# Shaping a minibinder for a finger millet protein

The target is the reverse transcriptase zinc-binding domain-containing protein of Eleusine coracana subsp. coracana.

Target sequence: MIEHLLIRCVFSRDIWHHVLQWIGLAELQPRGDEASFNTWWRRASQRARKDTRKGLNSIIILTSWFLWKYRNRVVFDAHTPRPQILISEIRDEAKCWALAGAKRLGRILSQ

Starting binder: MDEEILKRAIEVAKEVLRLGEESDPSFNFRKPGLLSVRISDDIDATLMYLGLDKSGNDMFMLFLIEDDIPYAFVFVYKNGEFYLVED

Computed backbone of the complex, before any changes:
């Protein structure tokens, strides 16, 4: 189920913590009692400053995509979980998005 | 989230497909990756192909930003139509 992948499993929560910590927004990470991705995403977006919100939403979408791709690698390739590698891939892709014109994401990355 | 589940996820991102498939035969929503489109000044959509469900239907995750409010949906594409997957 996609909810388990995105928000309920311990690996995914670790990824959210480190990705959001990287951009200085660690306090917006999923809380222990939040089991719904939509509930968490709306709270995080609502709590973010207005000028930060678009960048945050971009990084949440990007991280969700990488969590999905990572699950596929584990399932197909019997990969040992490597959170630091995934975090590094997310960071690199976020920088690519910023260079390609995602200005609000670029702004949040340079904070 | 509710209410005609945000107008059936803004008519499934304006039938993601209509903008692409009708005018570009190479368009393929089943392509791995993200497909992002601006629906209107206030609405952005990003579609992520998830592969097949247990019954062999294509699944998608739709990330929707409407008036800065984020939503995420899962849809199944079956018999030419999108159906919302609810828990």
């Amino acid at each position: 189920m996609i909810e388990h992948l995105l928000i309920r499993c311990v690996f995914s929560r670790d990824i959210w913590h480190h990705v959001l910590q990287w951009i200085g927004l660690a306090e917006l990470q999923p809380r222990g009692d939040e089991a719904s991705f939509n509930t968490w995403w709306r709270r995080a977006s609502q709590r973010a400053r207005k000028d930060t919100r678009k960048g945050l939403n971009s990084i949440i979408i990007l991280t969700s995509w990488f969590l999905w791709k990572y699950r596929n690698r584990v399932v197909f390739d019997a990969h040992t979980p490597r959170p630091q590698i995934l975090i590094s891939e997310i960071r690199d892709e976020a920088k690519c998005w910023a260079l390609a014109g995602a200005k609000r994401l670029g702004r949040i990355l340079s904070q | 989230m509710d209410e005609e589940i945000l107008k059936r996820a803004i008519e499934v991102a304006k039938e993601v497909l209509r903008l692409g498939e009708e005018s570009d035969p190479s368009f393929n929503f089943r392509k791995p990756g993200l497909l992002s489109v601006r629906i209107s000044d206030d609405i952005d959509a990003t579609l992520m192909y998830l592969g097949l469900d247990k019954s062999g239907n294509d699944m998608f995750m739709l990330f929707l930003i409407e008036d800065d409010i984020p939503y995420a949906f899962v849809f199944v594409y079956k018999n030419g139509e999108f159906y919302l997957v609810e828990d």

Every structure and outcome here is a computer's prediction of the interface, and none is a laboratory measurement.

## The loops and the sheet

What do you predict for D68→V/D87→Y, when binder D68 touches target R53 and forms a salt bridge with K54, and binder D87 rests on target M1 near the like-charged E3? Probably no change in engagement, so the starting binder remains the working design. V68 trades the salt bridge for backbone hydrogen bonds to target S45 and N57, which may compensate, while Y87 makes little contact.

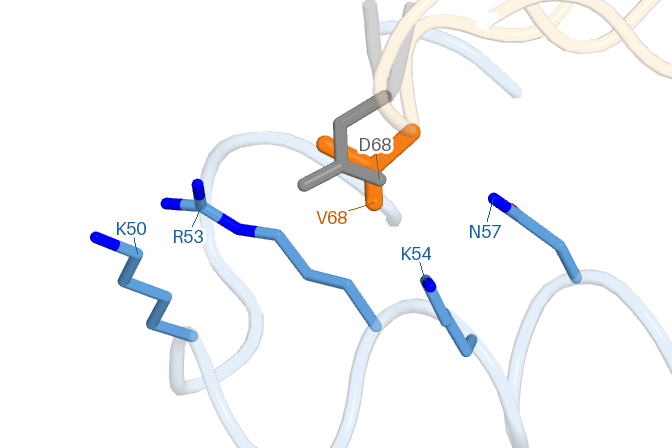
D68→V beside target K50, R53, K54 and N57, with the old side chain gray, the new one orange and target residues blue. Dashes in these pictures mark polar contacts in a single prediction; the description keeps to bonds found in a majority of the models.

Would a colleague be right to expect poorer binding from L34→D/Y71→H, given that L34 lies against target W65 and W97, and Y71 against target R42? Yes, predicted binding is weaker, and the pair is dropped. D34 loses both tryptophans, and H71 only grazes the target. Either loss could be responsible.

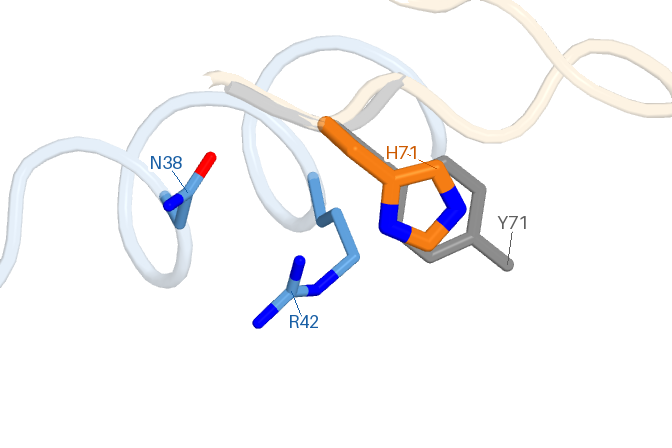
Y71→H with target N38 and R42.

Is binding better after L50→M/L84→V, where L50 leans on target W68 and L84 has no lasting target contact? It is predicted to be about the same, and neither replacement stays. Methionine, also hydrophobic, still meets W68 and plausibly does leucine's job. V84 remains off the interface.

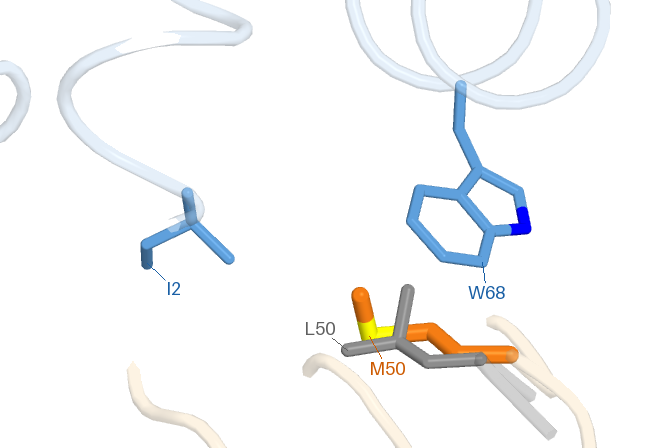
L50→M with target I2 and W68.

What follows from Y49→H/L50→I, when Y49 only brushes target W68 and L50 rests against it? Probably no change in engagement, and the working design stands. Both new residues meet the tryptophan much as the old ones do, suggesting that leucine's exact shape is unnecessary here.

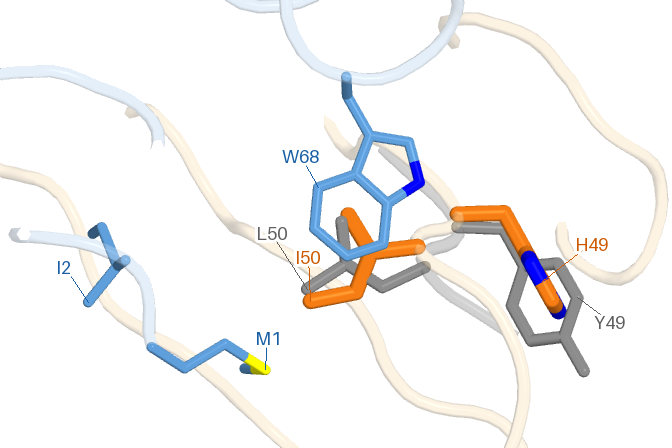
L50→I and Y49→H with target M1, I2 and W68.

Is it true that L50→M/D68→E weakens binding, by altering the binder's contacts with target W68 and with target R53 and K54? No, modelled binding is comparable, and the pair is left behind. M50 keeps its contact, while E68 forms salt bridges with target K50 and R53. This basic patch seems to offer an acid several partners.

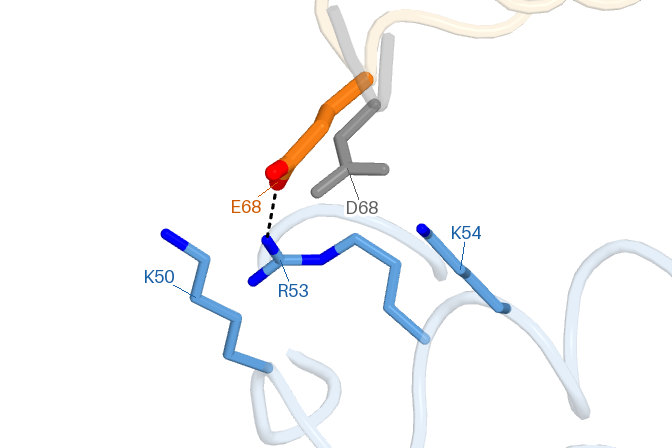
D68→E with target K50, R53 and K54.

Does L50→Q/I69→Q improve binding, with L50 starting against target W68 and I69 against target R42? No, the prediction is worse, and we discard it. Q50 still touches W68, but Q69 leaves R42 for a hydrogen bond to target Q46. That bond may be poor payment for hydrophobic contact with arginine's carbon stem, though neither replacement is tested alone.

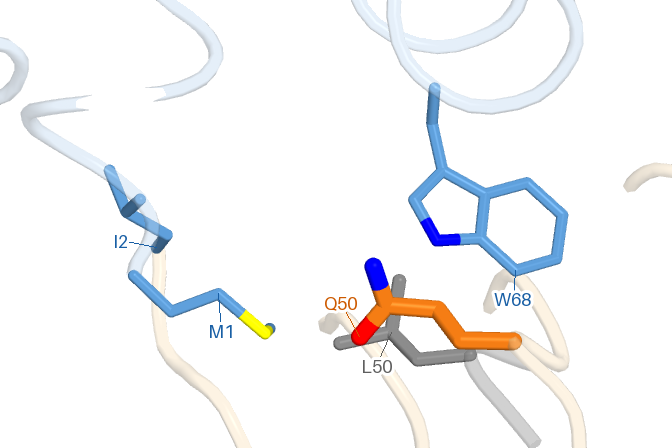
L50→Q with target M1, I2 and W68.

What should we expect of L34→E/I69→F, which replaces the leucine on target W65 and W97 and the isoleucine on target R42? Probably far weaker engagement, so neither is kept. E34 retains only W65, and F69 merely skims target R42 and Q46. A charge may suit the tryptophans poorly, and a rigid ring may not fit where isoleucine does.

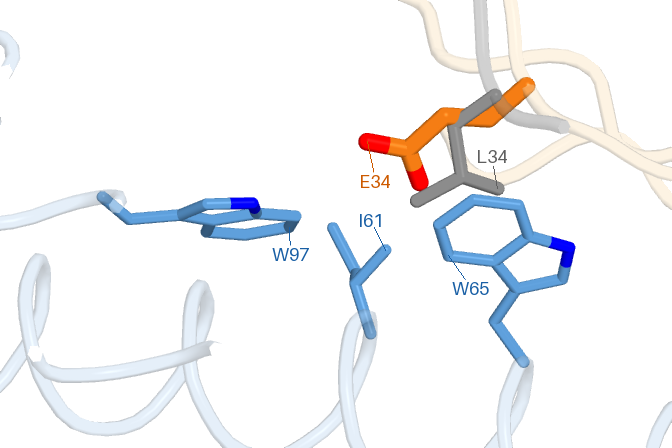
L34→E with target I61, W65 and W97.

Is a colleague justified in fearing G33→F/L50→Q, when G33 grazes target W65 and L50 sits on target W68? No, computed binding is comparable, although we do not adopt the pair. F33 adds little contact. Q50 hydrogen-bonds to W68 while binder M48 loses touch with it, so gains and losses may cancel.

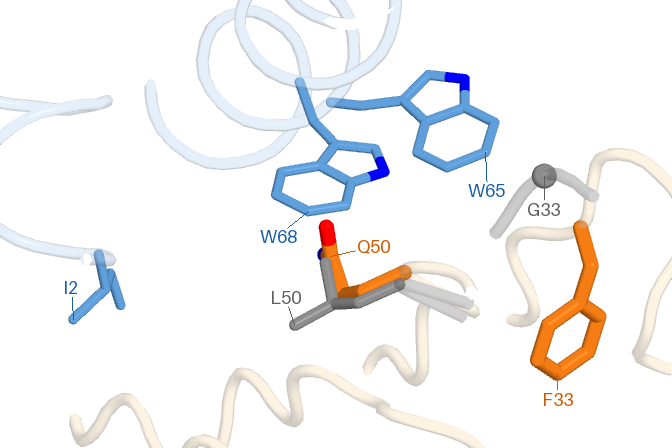
L50→Q and G33→F with target I2, W65 and W68.

Is binding better after T46→S/D87→S, which shortens the residues touching target I61 and M1 respectively? It is essentially unchanged in the prediction, and the working design stays. Both serines make only faint contact, but binder L34 and I65 now reach target I61, perhaps covering for threonine's missing methyl group.

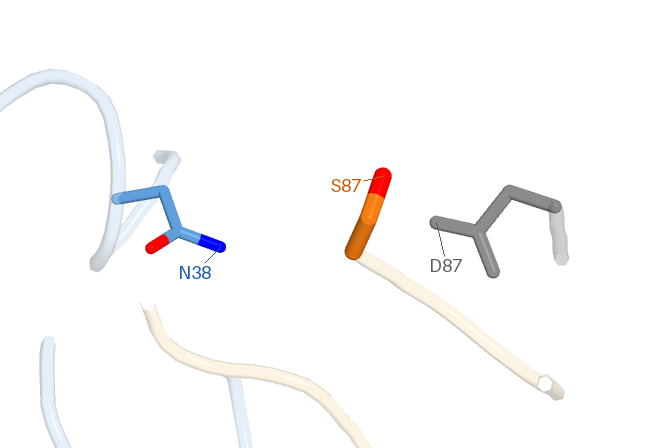
D87→S near target N38, with the old binder laid onto the new pose.

## The central strands and the target's helices

What do you predict for P32→G/F63→M, when P32 has no stable target contact and F63 nestles among target F37, W41, I61 and S64? Probably stronger engagement, and this becomes the working design. M63 keeps the same neighbours, and G32 just reaches target W65. Flexible methionine may fit more easily, or glycine may free the loop, but this round cannot separate the two.

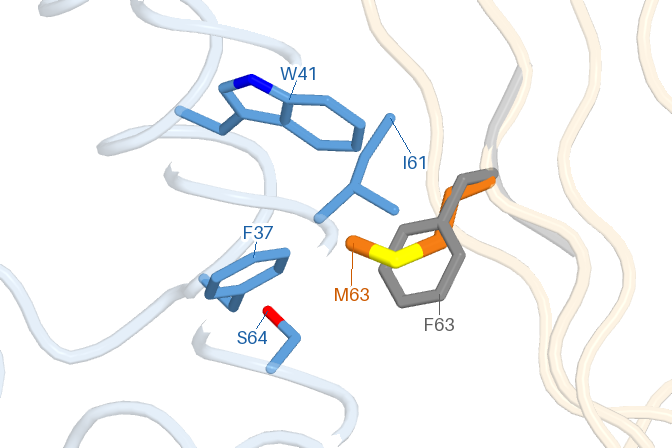
F63→M among target F37, W41, I61 and S64.

Does T46→V/L50→Y bind more poorly, given that T46 touches target I61 and L50 now holds target W68 through both packing and a backbone hydrogen bond? Yes, predicted binding falls, and we set it aside. Both replacements keep their partners, but the hydrogen bond passes to binder Y49, and binder D68 stops leaning on target R53. The binder may be settling differently.

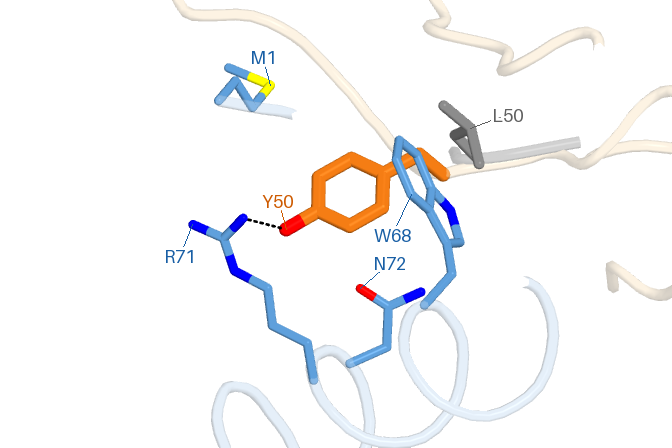
L50→Y with target M1, W68, R71 and N72.

Is binding better after M48→A/P70→A, where M48 meets target W65, and P70 lies against target W41, R42 and S45 with a backbone hydrogen bond to R42? No, it is predicted to be far worse, and both are rejected. A48 still touches W65, but A70 keeps only W41, and binder M63 loses target F37 and S64. Lost bulk and lost proline rigidity are both plausible causes.

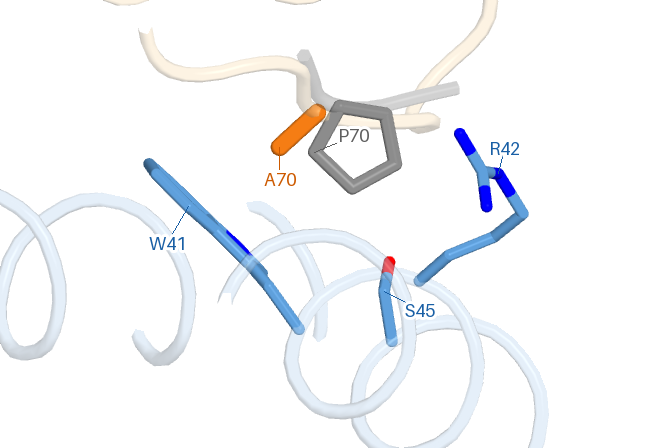
P70→A with target W41, R42 and S45.

What comes of T46→I/L50→A, again replacing the partners of target I61 and W68? Probably much weaker engagement, so the working design holds. Both contacts survive, and the backbone bond again moves to binder Y49, which hardly explains so large a fall. Isoleucine may crowd a site that suits threonine.

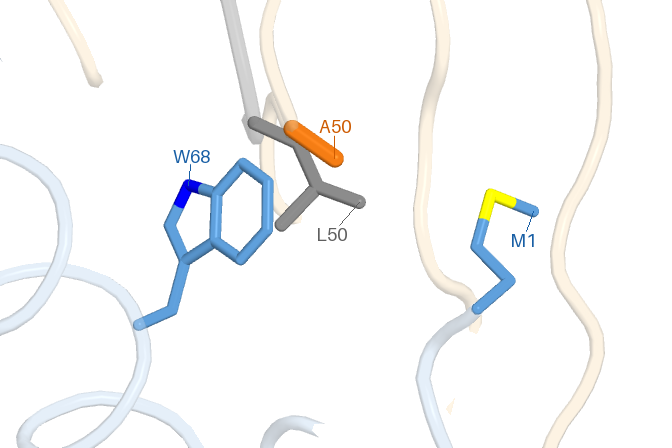
L50→A with target M1 and W68.

Would you agree with a colleague who expects L34→I/L50→G to weaken binding, with L34 now on target W65 and L50 on target W68? Modelled binding turns out comparable, and the pair is not carried forward. I34 reaches target W65 and W97, G50 makes a backbone hydrogen bond to target N72, and binder M48 and M61 cover W68. Neighbours can apparently stand in for L50, which casts suspicion on position 46 in the rounds placing valine or isoleucine there.

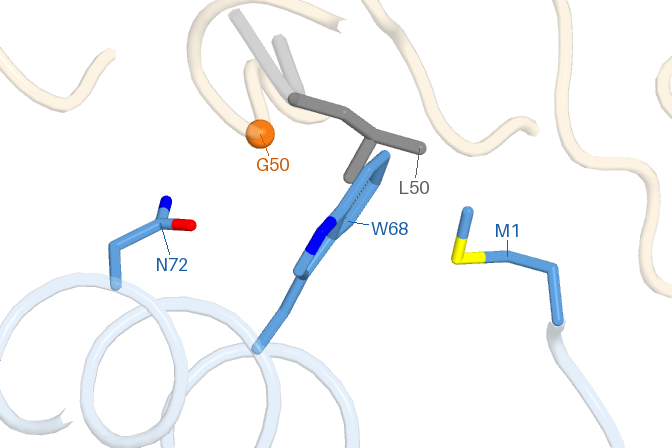
L50→G with target M1, W68 and N72.

## The charged flanks

Is binding better after L35→F/G51→E, when neither original residue has a steady hold on the target? Better, yes, by prediction, and both join the working design. E51 lies against target W68 and forms a salt bridge with target R71, while binder G32 gains a backbone hydrogen bond to target W65. The salt bridge is an attractive explanation, but F35, though off the interface, could contribute through the fold.

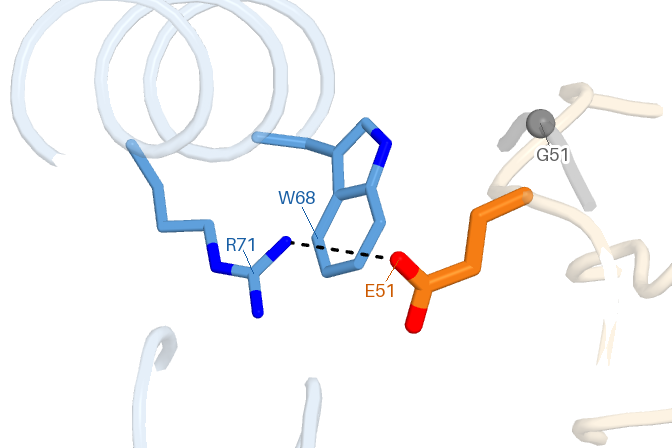
G51→E with target W68 and R71.

What do you expect from L34→K/D68→N, when L34 covers target W65 and W97, and D68 forms salt bridges with target R53 and K54? Probably weaker engagement, and we keep neither. K34 still meets both rings, while neutral N68 loses the salt bridges. Since valine is tolerated at binder position 68 in an earlier round, a charge against the tryptophans is at least as plausible a cause.

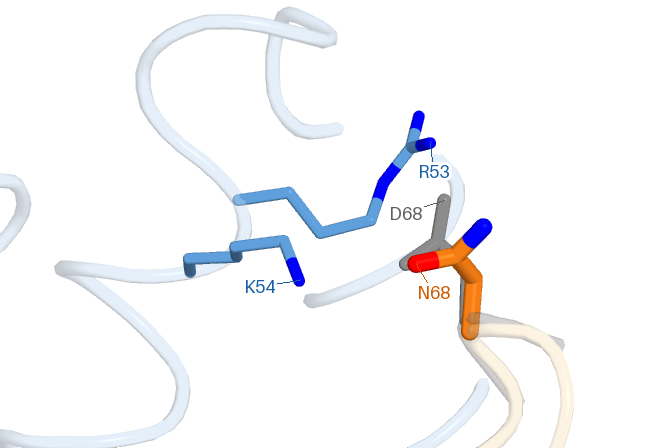
D68→N with target R53 and K54.

## The fourth strand

Is it true that L50→M/A72→H binds more poorly, when L50 touches target I2 and W68, and A72 tucks against target F37 and W41 with its backbone bonded to N38? Yes, computed binding is weaker, so the pair goes. H72 keeps alanine's contacts and M50 keeps W68, but binder M61 loses target L6 and F37. Because M50 is tolerated earlier, crowding by histidine seems the likelier reason.

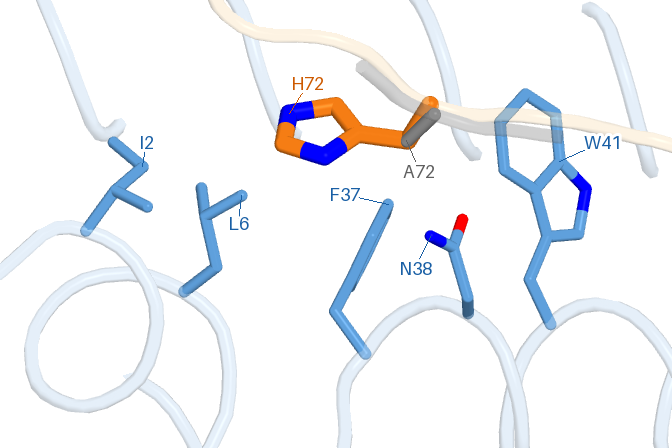
A72→H with target I2, L6, F37, N38 and W41.

Does I69→Q/A72→Y improve binding, replacing the isoleucine on target R42 and that same tucked alanine? No, the prediction is worse, and the working design stands. Y72 gains a hydrogen bond to target E3 but loses target W41, and Q69 scarcely reaches R42. New polar contact again seems not to repay lost packing.

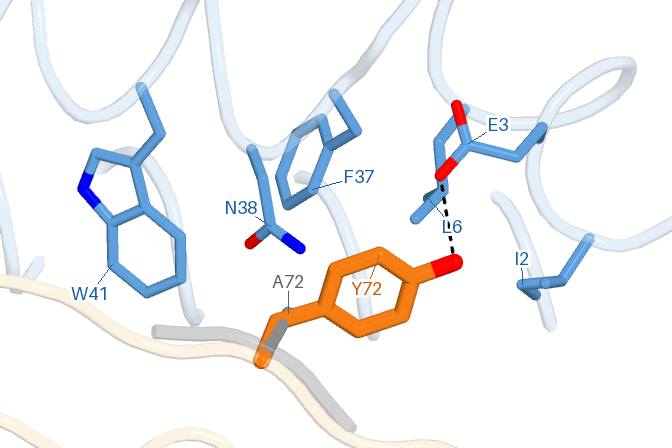
A72→Y with target I2, E3, L6, F37, N38 and W41.

## The whole interface

The best design overall carries P32→G/L35→F/G51→E/F63→M. It is predicted to bind far better than the start, with a confidently modelled interface.

Final sequence: MDEEILKRAIEVAKEVLRLGEESDPSFNFRKGGLFSVRISDDIDATLMYLELDKSGNDMFMLMLIEDDIPYAFVFVYKNGEFYLVED

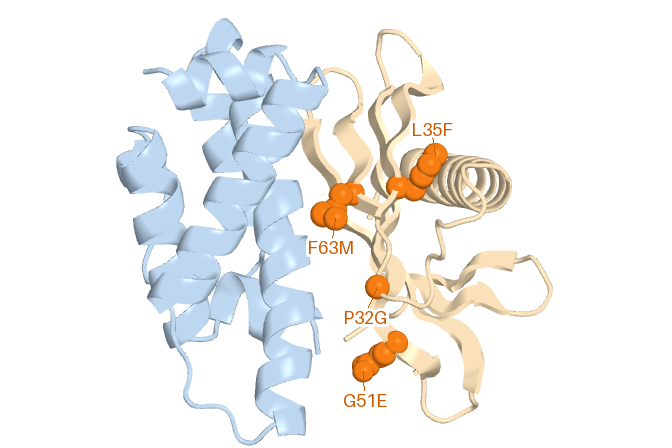
The final complex, with the target pale blue, the binder pale orange and the side chains that differ from the start as orange spheres.

So what does this target want? The predictions favor a largely hydrophobic sheet laid across its helices. Binder L34, M48 and L50 cover target W97, W65 and W68, while binder M61, M63, I65, P70 and A72 cover the region around target F37 and W41. They also favor methionine at binder position 63 together with glycine at 32, and glutamate at 51, facing target R71, together with phenylalanine at 35.

The favored binders keep an aliphatic residue at 34, a small hydroxyl-bearing one at 46, methionine at 48, isoleucine at 69, proline at 70 and alanine at 72. Positions 50 and 87 are forgiving, and an acid at 68 suits the basic patch without appearing essential. With the caution that every replacement comes paired, the predictions argue against a charge at 34, valine or isoleucine at 46, glutamine or phenylalanine at 69, a ring at 72, and trimming 48 and 70 together.